# Antibody variants against a UPF0033 domain-containing protein

The target is a UPF0033 domain-containing protein from unclassified Asticcacaulis.

Target sequence: MKPILSTTDLTPPGEFTVVDARGHRCPVPTLILRRHMEAAQAGQGVILYANDPMAQIDVPHFCNQNNFVLVSSEAKDEMWIFTVARAMG

Starting antibody Fv, numbered sequentially along each chain: VH: QVQLVQSGAEVKKPGSSVKVSCKASGYTFTDYVINWVRQAPGQGLEWMGEILPLYDTTYYNEKFKAKATITADKSTSTAYMELSSLRSEDTAVYYCARPLDYYVTGMAYWGQGTTVTVSS VL: DIQMTQSPSSLSASVGDRVTITCRASQDIDDFLNWYQQKPGKAPKLLIYYASSLQSGVPSRFSGSGSGTDFTFTISSLQPEDIATYFCQQSYSLSQTFGGGTKVEIK

The two are predicted to dock like this:
């Protein structure tokens, strides 16, 4: 596992933490996603913003490899919004 | 094996345009971005932009956004870069390149380069 | 953009010498730093990724270290075939940037 970037304080929000990873080249958005997902409980997750086109491959691949649920993947204003959740069990 | 094969050298007049091709083989073309990198004579390397062929999504280095148009043709596994309004300072070798793998940042696979010479 | 300052711009060394090239980023890029070798008339060749991971088929005399802003590339024992220009490149930001290059020659 590569070292992850500077941590963001994980607050237990409702169900999802919003994380803006725009401006980063993959795999940086995926590493940020992993860090937050490691702290998430069942049914919790991350809403990830990214604008590297490669995120459209890397994020779904990451979810599949880690058995996370890719709830949605939306294109908006030349960026992508990925909603990723930890399975309910 | 992964190969990127580029179109041949071009000699162009100022004000014209050129379209460089990069034909990919040996992997699933739609799975990886294709990067474009330029190198002016005796100079270093500059990243120009990229395309993910699966969705035709691009991202450009702001310096080249008005100069370059990056496209891809999934049916021929070929990426293209068109340079418009050519000037003498656009004289350079232009490379296409692909990252090593999922999650890996380094550009491991390079085309042989296409020399574009702009002269009157 | 993240500026990559590479030094020296050129060097000459003898076969067998240890060669060290440095690269400094204008901001923290963690370990998202790659090193390339380019011989005249050829495309760059990836040697090292993630600051210190050696690409397949690259001789073990090549190594990299560092994280954050300061990075080092080392050839432990320079060989005649290592005459080339070496570039660092950050891939932390979406807009990737290269260092200015270091031309390595044999005395």
């Amino acid at each position: 596992m590569k070292p992850i970037l500077s941590t963001t304080d994980l607050t237990p929000p409702g169900e999802f933490t919003v994380v803006d990873a725009r401006g980063h080249r993959c795999p940086v958005p995926t590493l940020i996603l992993r860090r937050h997902m490691e702290a998430a409980q069942a049914g919790q997750g991350v809403i990830l913003y990214a604008n590297d086109p490669m995120a459209q491959i890397d994020v779904p691949h990451f979810c599949n490899q880690n058995n996370f649920v890719l709830v949605s993947s939306e294109a908006k204003d030349e960026m992508w919004i990925f909603t990723v959740a930890r399975a309910m069990g | 094996q992964v190969q990127l094969v580029q179109s041949g050298a071009e000699v162009k007049k100022p004000g014209s345009s050129v379209k460089v091709s990069c034909k990919a083989s040996g992997y699933t073309f739609t799975d990886y971005v294709i990067n474009w990198v330029r190198q002016a004579p005796g100079q270093g390397l500059e990243w120009m932009g990229e395309i993910l062929p699966l969705y035709d999504t691009t991202y450009y280095n702001e310096k080249f956004k008005a100069k370059a148009t990056i496209t891809a043709d999934k049916s021929t596994s070929t990426a293209y870069m068109e340079l418009s309004s050519l000037r003498s300072e656009d004289t350079a070798v232009y490379y296409c390149a692909r990252p090593l793998d999922y999650y890996v940042t380094g550009m491991a696979y390079w085309g042989q380069g296409t020399t574009v010479t702009v002269s009157s | 953009d993240i500026q990559m300052t590479q030094s020296p711009s050129s060097l000459s060394a003898s076969v067998g010498d240890r060669v060290t090239i440095t690269c400094r980023a204008s901001q923290d890029i963690d370990d998202f730093l790659n090193w390339y070798q380019q011989k005249p008339g050829k495309a760059p060749k990836l040697l090292i990724y993630y600051a210190s991971s050696l690409q397949s088929g690259v001789p073990s005399r090549f190594s990299g270290s560092g994280s954050g802003t300061d990075f080092t590339f080392t050839i432990s024992s320079l060989q005649p075939e290592d005459i080339a220009t070496y570039f660092c490149q950050q891939s932390y930001s979406l807009s990737q940037t290269f260092g200015g290059g270091t031309k390595v020659e044999i005395k």

All structures and binding effects here are computed, not measured.

## Light-chain Asp31Tyr + Tyr92Phe

Problem: Asp31 forms a salt bridge with target Lys2. Tyr92 rests against target His24 and Val28 and shares a backbone hydrogen bond with Arg25. Are these swaps predicted to help binding, hinder it, or neither?

Solution: They help, and become part of the baseline. Phe92 keeps the old contacts, while Tyr31 finds no lasting partner. The salt bridge and the hydroxyl at 92 appear dispensable, but the contacts do not explain the gain.

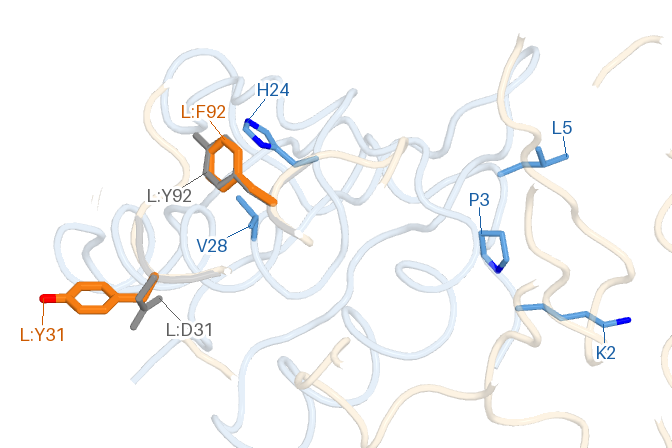
Light-chain Asp31Tyr + Tyr92Phe near target Lys2, His24 and Val28, with old side chains gray, new ones orange and target residues blue. In every panel, a dashed line is a polar contact in that particular model; only those that persist from model to model count as bonds in the text.

## Heavy-chain Asn35Trp

Problem: Asn35 only grazes target Arg25. Where does this variant stand against the baseline in predicted binding?

Solution: Ahead, so it is carried forward. Trp35 also just grazes Arg25, but heavy-chain Glu50 gains contact with target Pro53. The large ring may help indirectly by bracing its neighbors.

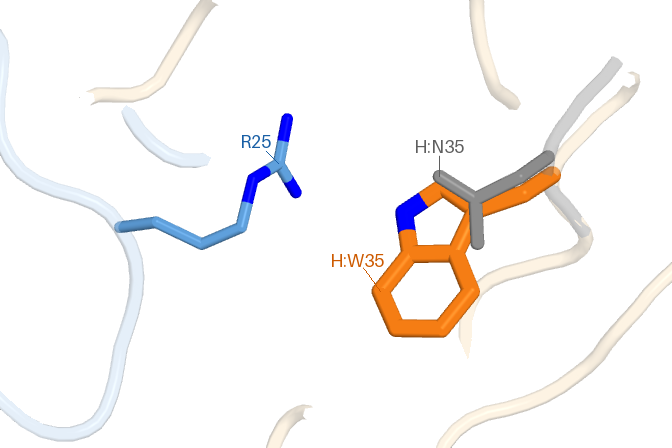
Heavy-chain Asn35Trp beside target Arg25.

## Heavy-chain Val33Ile + Thr57Gln

Problem: Val33 touches target Met54. Thr57 meets target Pro53 and Trp80 and hydrogen-bonds to Gln56. Does this pair raise predicted affinity?

Solution: No, it falls sharply, and no reliable binding arrangement emerges. Both side chains grow, so crowding is plausible at either site.

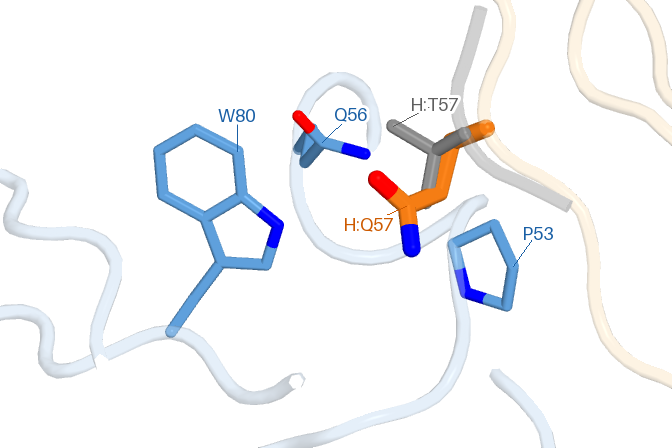
Heavy-chain Thr57Gln near target Pro53, Gln56 and Trp80.

## Heavy-chain Val104Ile

Problem: Val104, in CDR-H3, has no consistent target contact. What is the predicted verdict: help, hindrance or neither?

Solution: Neither, really, and the baseline stays. Heavy-chain Tyr102 picks up target Met54, but Ile104 remains out of contact, so its extra carbon probably has little to do.

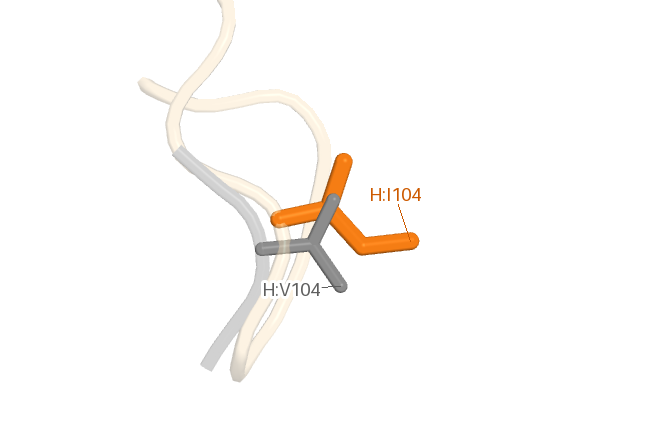
Heavy-chain Val104Ile, with no target residue close enough to draw.

## Light-chain Leu94Tyr + Gln96Trp

Problem: Leu94 nestles against target Gly23, Asn51 and Asp52, and its backbone hydrogen-bonds to Gly23 and Arg25. Gln96 lies against that arginine. How does predicted binding compare with the baseline?

Solution: It falls far behind, and the antibody shifts on the target. Tyr94 meets Arg25 without the hydrogen bonds, while Trp96 only brushes target Cys26 and Pro27. The rings probably exceed the room available to CDR-L3.

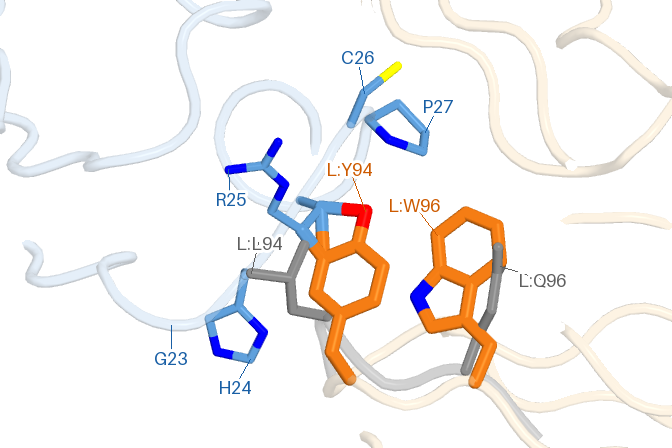
Light-chain Leu94Tyr + Gln96Trp near target Gly23 through Pro27, with the old binder laid onto the new pose.

## Light-chain Gln96Tyr

Problem: Gln96 lies against target Arg25. Is tyrosine here expected to increase affinity?

Solution: No, it greatly reduces predicted affinity, leaving no dependable model of the complex. Aromatic rings can stack with arginine, but both rings tried here fare badly, suggesting a space suited to slimmer glutamine.

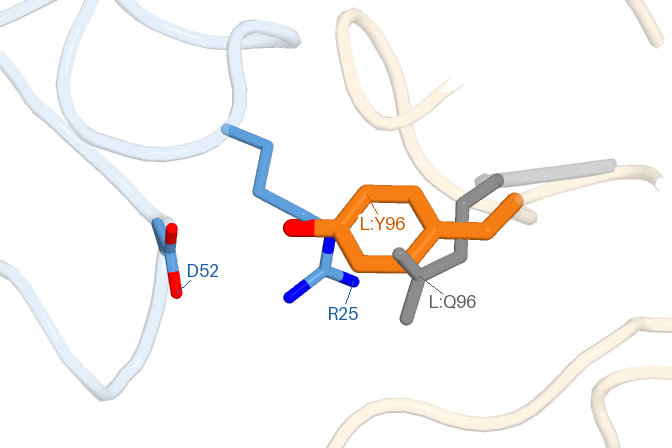
Light-chain Gln96Tyr near target Arg25 and Asp52, laid onto the earlier design's pose.

## Light-chain Leu94Arg

Problem: Leu94 contacts target Gly23, Asn51 and Asp52, with backbone hydrogen bonds to Gly23 and Arg25. Should this swap help or hinder modelled binding, or do neither?

Solution: It is a major hindrance. Arg94 merely skims target Gly23, His24, Arg25 and Asn51, and the hydrogen bonds vanish, as with tyrosine. Leucine's compact shape probably lets the backbones meet, and a positive charge beside Arg25 may add repulsion.

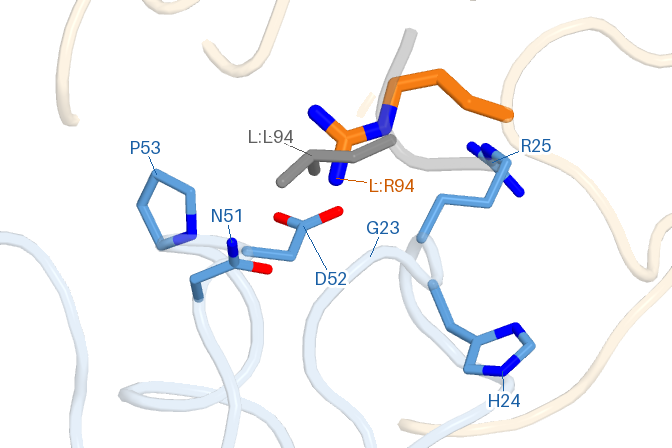
Light-chain Leu94Arg near target Gly23, Arg25, Asn51 and Asp52.

## Heavy-chain Thr57Val + light-chain Asp30Leu

Problem: Thr57 touches target Pro53 and Trp80 and hydrogen-bonds to Gln56, while Asp30 has no regular partner. Where does this variant place in predicted binding?

Solution: Far behind the baseline. Val57 retains the packing but lacks a hydroxyl to bond with Gln56, and Leu30 stays out of contact. The lost bond is the likelier cause, though neither swap is tested alone.

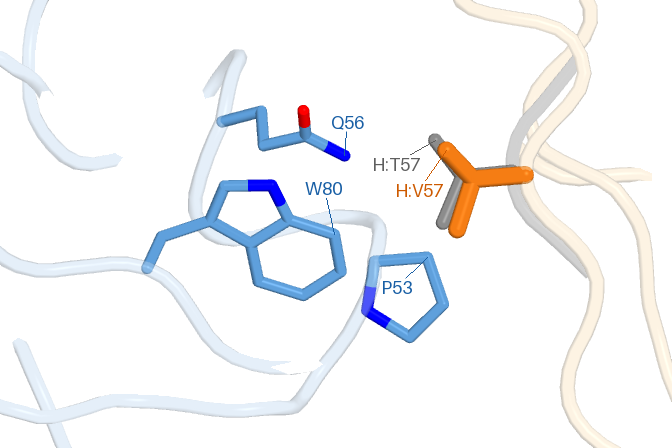
Heavy-chain Thr57Val near target Pro53, Gln56 and Trp80.

## Heavy-chain Leu52Phe + Tyr102Pro

Problem: Leu52 sits against target Pro53, Gln56 and Ile57, and Tyr102 against Ile57 and His61. Is an affinity gain predicted?

Solution: No, a steep loss is, with no trustworthy placement of the antibody. Phenylalanine may crowd the target helix, while proline removes an aromatic surface and constrains CDR-H3. Either could be responsible.

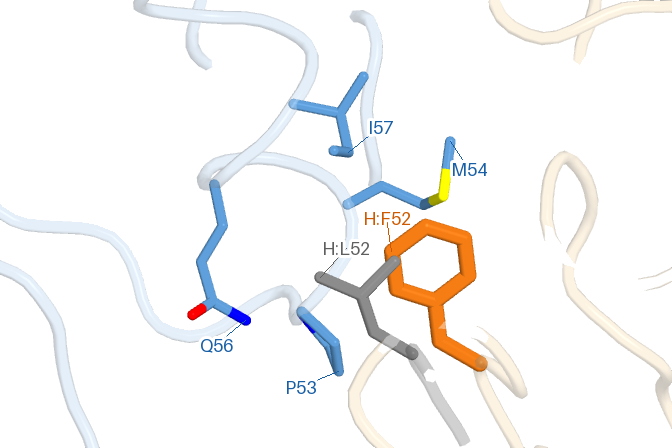
Heavy-chain Leu52Phe near target Pro53, Met54, Gln56 and Ile57.

## Heavy-chain Glu50Thr + Tyr102Ser

Problem: Glu50 forms a salt bridge with target Arg25 and touches Pro53, though it lies near negatively charged Asp52. Tyr102 covers target Ile57 and His61. What is the computed verdict on binding?

Solution: A severe hindrance, with no convincing complex. Losing the salt bridge, the ring or both probably outweighs any relief from repulsion by Asp52.

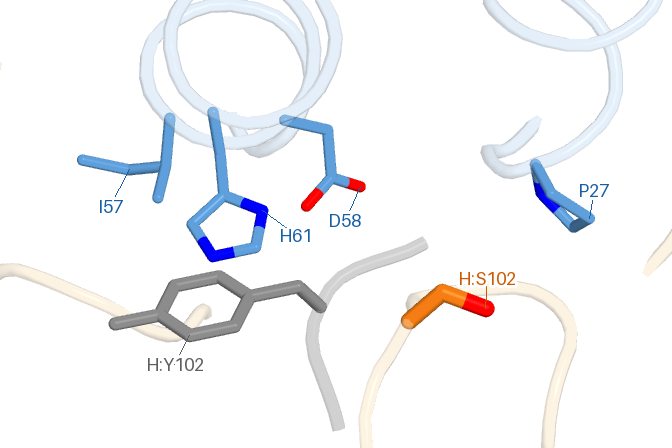
Heavy-chain Tyr102Ser near target Pro27, Ile57, Asp58 and His61, laid onto the earlier design's pose.

## Heavy-chain Val33Thr + Gly106Ala

Problem: Val33 touches target Met54, while Gly106 makes no lasting contact. Where does the variant stand in predicted binding?

Solution: Ahead, and it becomes the baseline. Thr33 keeps Met54, and Ala106 remains out of contact. Light-chain Tyr50 gains a hydrogen bond to the target Cys26 backbone, while light-chain Phe32 loses target Leu31. Threonine preserves valine's size and alanine may steady CDR-H3, but their contributions cannot be separated.

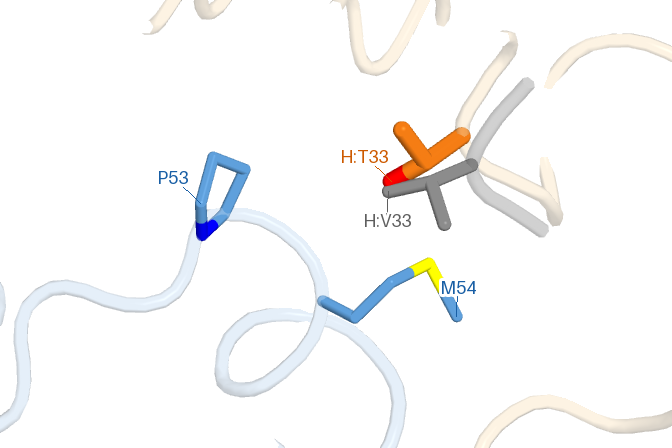
Heavy-chain Val33Thr near target Pro53 and Met54.

## Heavy-chain Leu52Ile + light-chain Ser91Glu

Problem: Leu52 meets target Pro53, Gln56 and Ile57, and Ser91 brushes target Arg25. Does modelled affinity improve?

Solution: No, it drops heavily, and the antibody's position becomes uncertain. Isoleucine branches closer to the backbone and may fit poorly, or glutamate may crowd Arg25 despite its complementary charge.

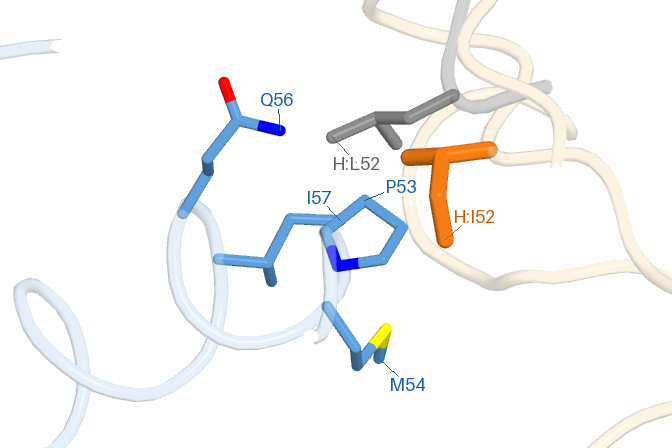
Heavy-chain Leu52Ile near target Pro53, Met54, Gln56 and Ile57.

## Heavy-chain Asp31Leu + light-chain Tyr50Pro

Problem: Asp31 skims target Met54 and Ile57. Tyr50 touches target Pro27 and hydrogen-bonds to the Cys26 backbone. Is the predicted effect a help, a hindrance or neither?

Solution: Essentially neither, so the baseline is unchanged. Leu31 stays marginal, Pro50 loses both contacts, and heavy-chain Tyr102 loses a hydrogen bond to target Gln65. These contacts may be dispensable, unless leucine compensates in some unseen way.

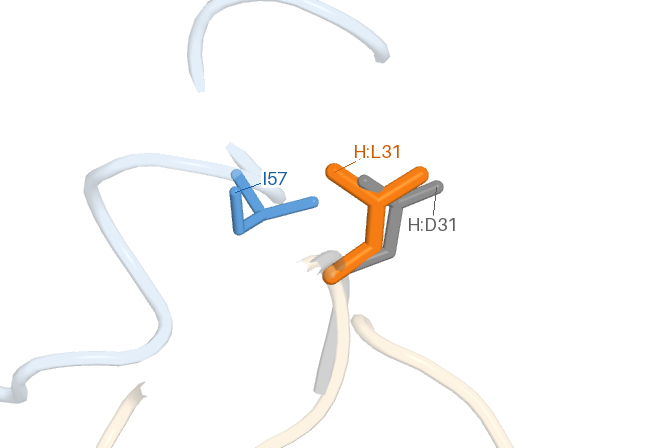
Heavy-chain Asp31Leu beside target Ile57.

## Heavy-chain Trp35Gln + Tyr55Leu

Problem: Trp35 grazes target Arg25, and Tyr55 rests on target Gln56. How does this variant compare in predicted binding?

Solution: It trails the baseline. Gln35 still grazes Arg25, while Leu55 contacts target Trp80, which heavy-chain Thr57 no longer touches. Giving up the previously helpful tryptophan may explain the decline, though losing the tyrosine could contribute.

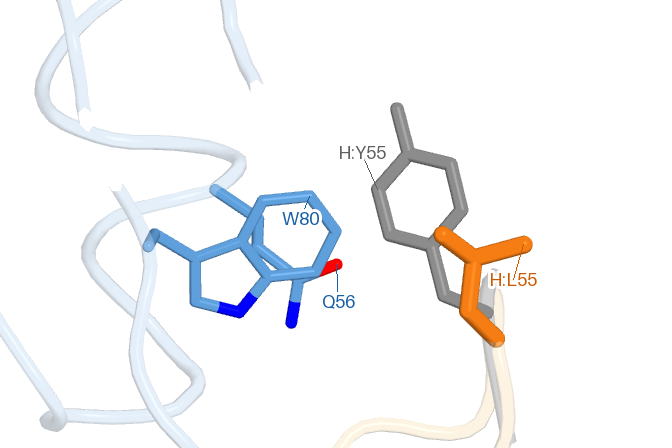
Heavy-chain Tyr55Leu near target Gln56 and Trp80.

## Heavy-chain Tyr32Thr

Problem: Tyr32 makes only glancing contact with target Met54. Is this swap predicted to gain affinity?

Solution: No, it reduces it. Thr32 still brushes Met54, but light-chain Tyr50 loses target Cys26 and Pro27, and light-chain Leu94 loses its packing against Arg25. These distant changes suggest that the ring supports the antibody's loops.

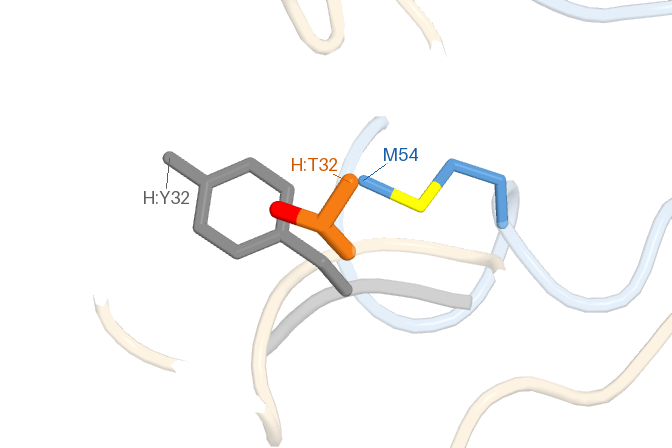
Heavy-chain Tyr32Thr beside target Met54.

## Heavy-chain Thr105Val

Problem: Thr105 lies against target Arg25 and hydrogen-bonds to the Cys26 backbone. Does valine help predicted binding, hinder it, or neither?

Solution: It hinders it greatly. Val105 touches both residues but cannot make the bond. Light-chain Tyr50 also loses its Cys26 bond, and light-chain Gln96 loses Arg25. Since valine and threonine are similar in size, the hydroxyl is probably what matters.

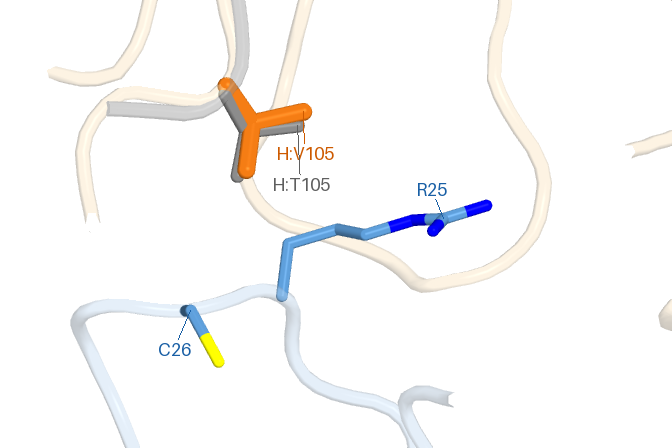
Heavy-chain Thr105Val near target Arg25 and Cys26.

## What this target wants

The best design combines light-chain Asp31Tyr + Tyr92Phe with heavy-chain Val33Thr + Asn35Trp + Gly106Ala. It has a confidently modelled interface and is predicted to bind far better than the start.

Final sequence: VH: QVQLVQSGAEVKKPGSSVKVSCKASGYTFTDYTIWWVRQAPGQGLEWMGEILPLYDTTYYNEKFKAKATITADKSTSTAYMELSSLRSEDTAVYYCARPLDYYVTAMAYWGQGTTVTVSS VL: DIQMTQSPSSLSASVGDRVTITCRASQDIDYFLNWYQQKPGKAPKLLIYYASSLQSGVPSRFSGSGSGTDFTFTISSLQPEDIATYFCQQSFSLSQTFGGGTKVEIK

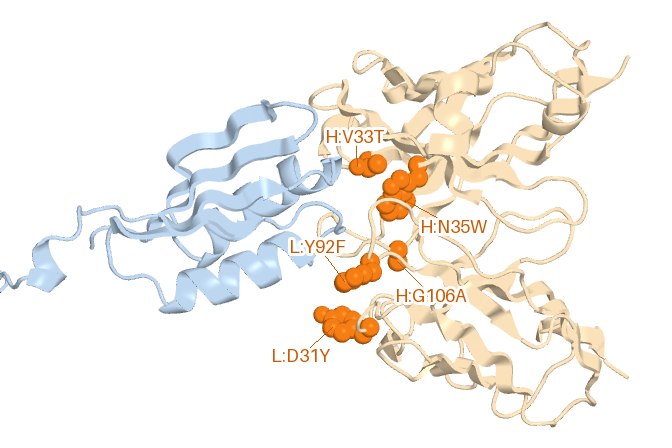
The final complex, with the target pale blue, the binder pale orange and side chains that differ from the start as orange spheres.

Around the target loop from Gly23 to Pro27, the predictions favor compact light-chain Leu94 with its backbone bonds, slender light-chain Gln96, and the hydroxyl of heavy-chain Thr105. Acidic heavy-chain Glu50 pairs with Arg25, and aromatic light-chain Phe92 covers His24 and Val28.

Along the helical surface from Pro53 to Gln65, they favor heavy-chain Thr33 (small), Leu52 (aliphatic), Thr57 (hydrogen-bonding) and Tyr102 (aromatic), although the evidence for these and Glu50 comes from paired swaps. Heavy-chain Tyr32 and Trp35 appear to supply useful bulk despite little direct contact.

The predictions argue against rings or arginine at light-chain 94, rings at light-chain 96, and removing the hydroxyl at heavy-chain 105 or, less certainly, 57. The gains come from preserving the central contacts while changing the residues around them.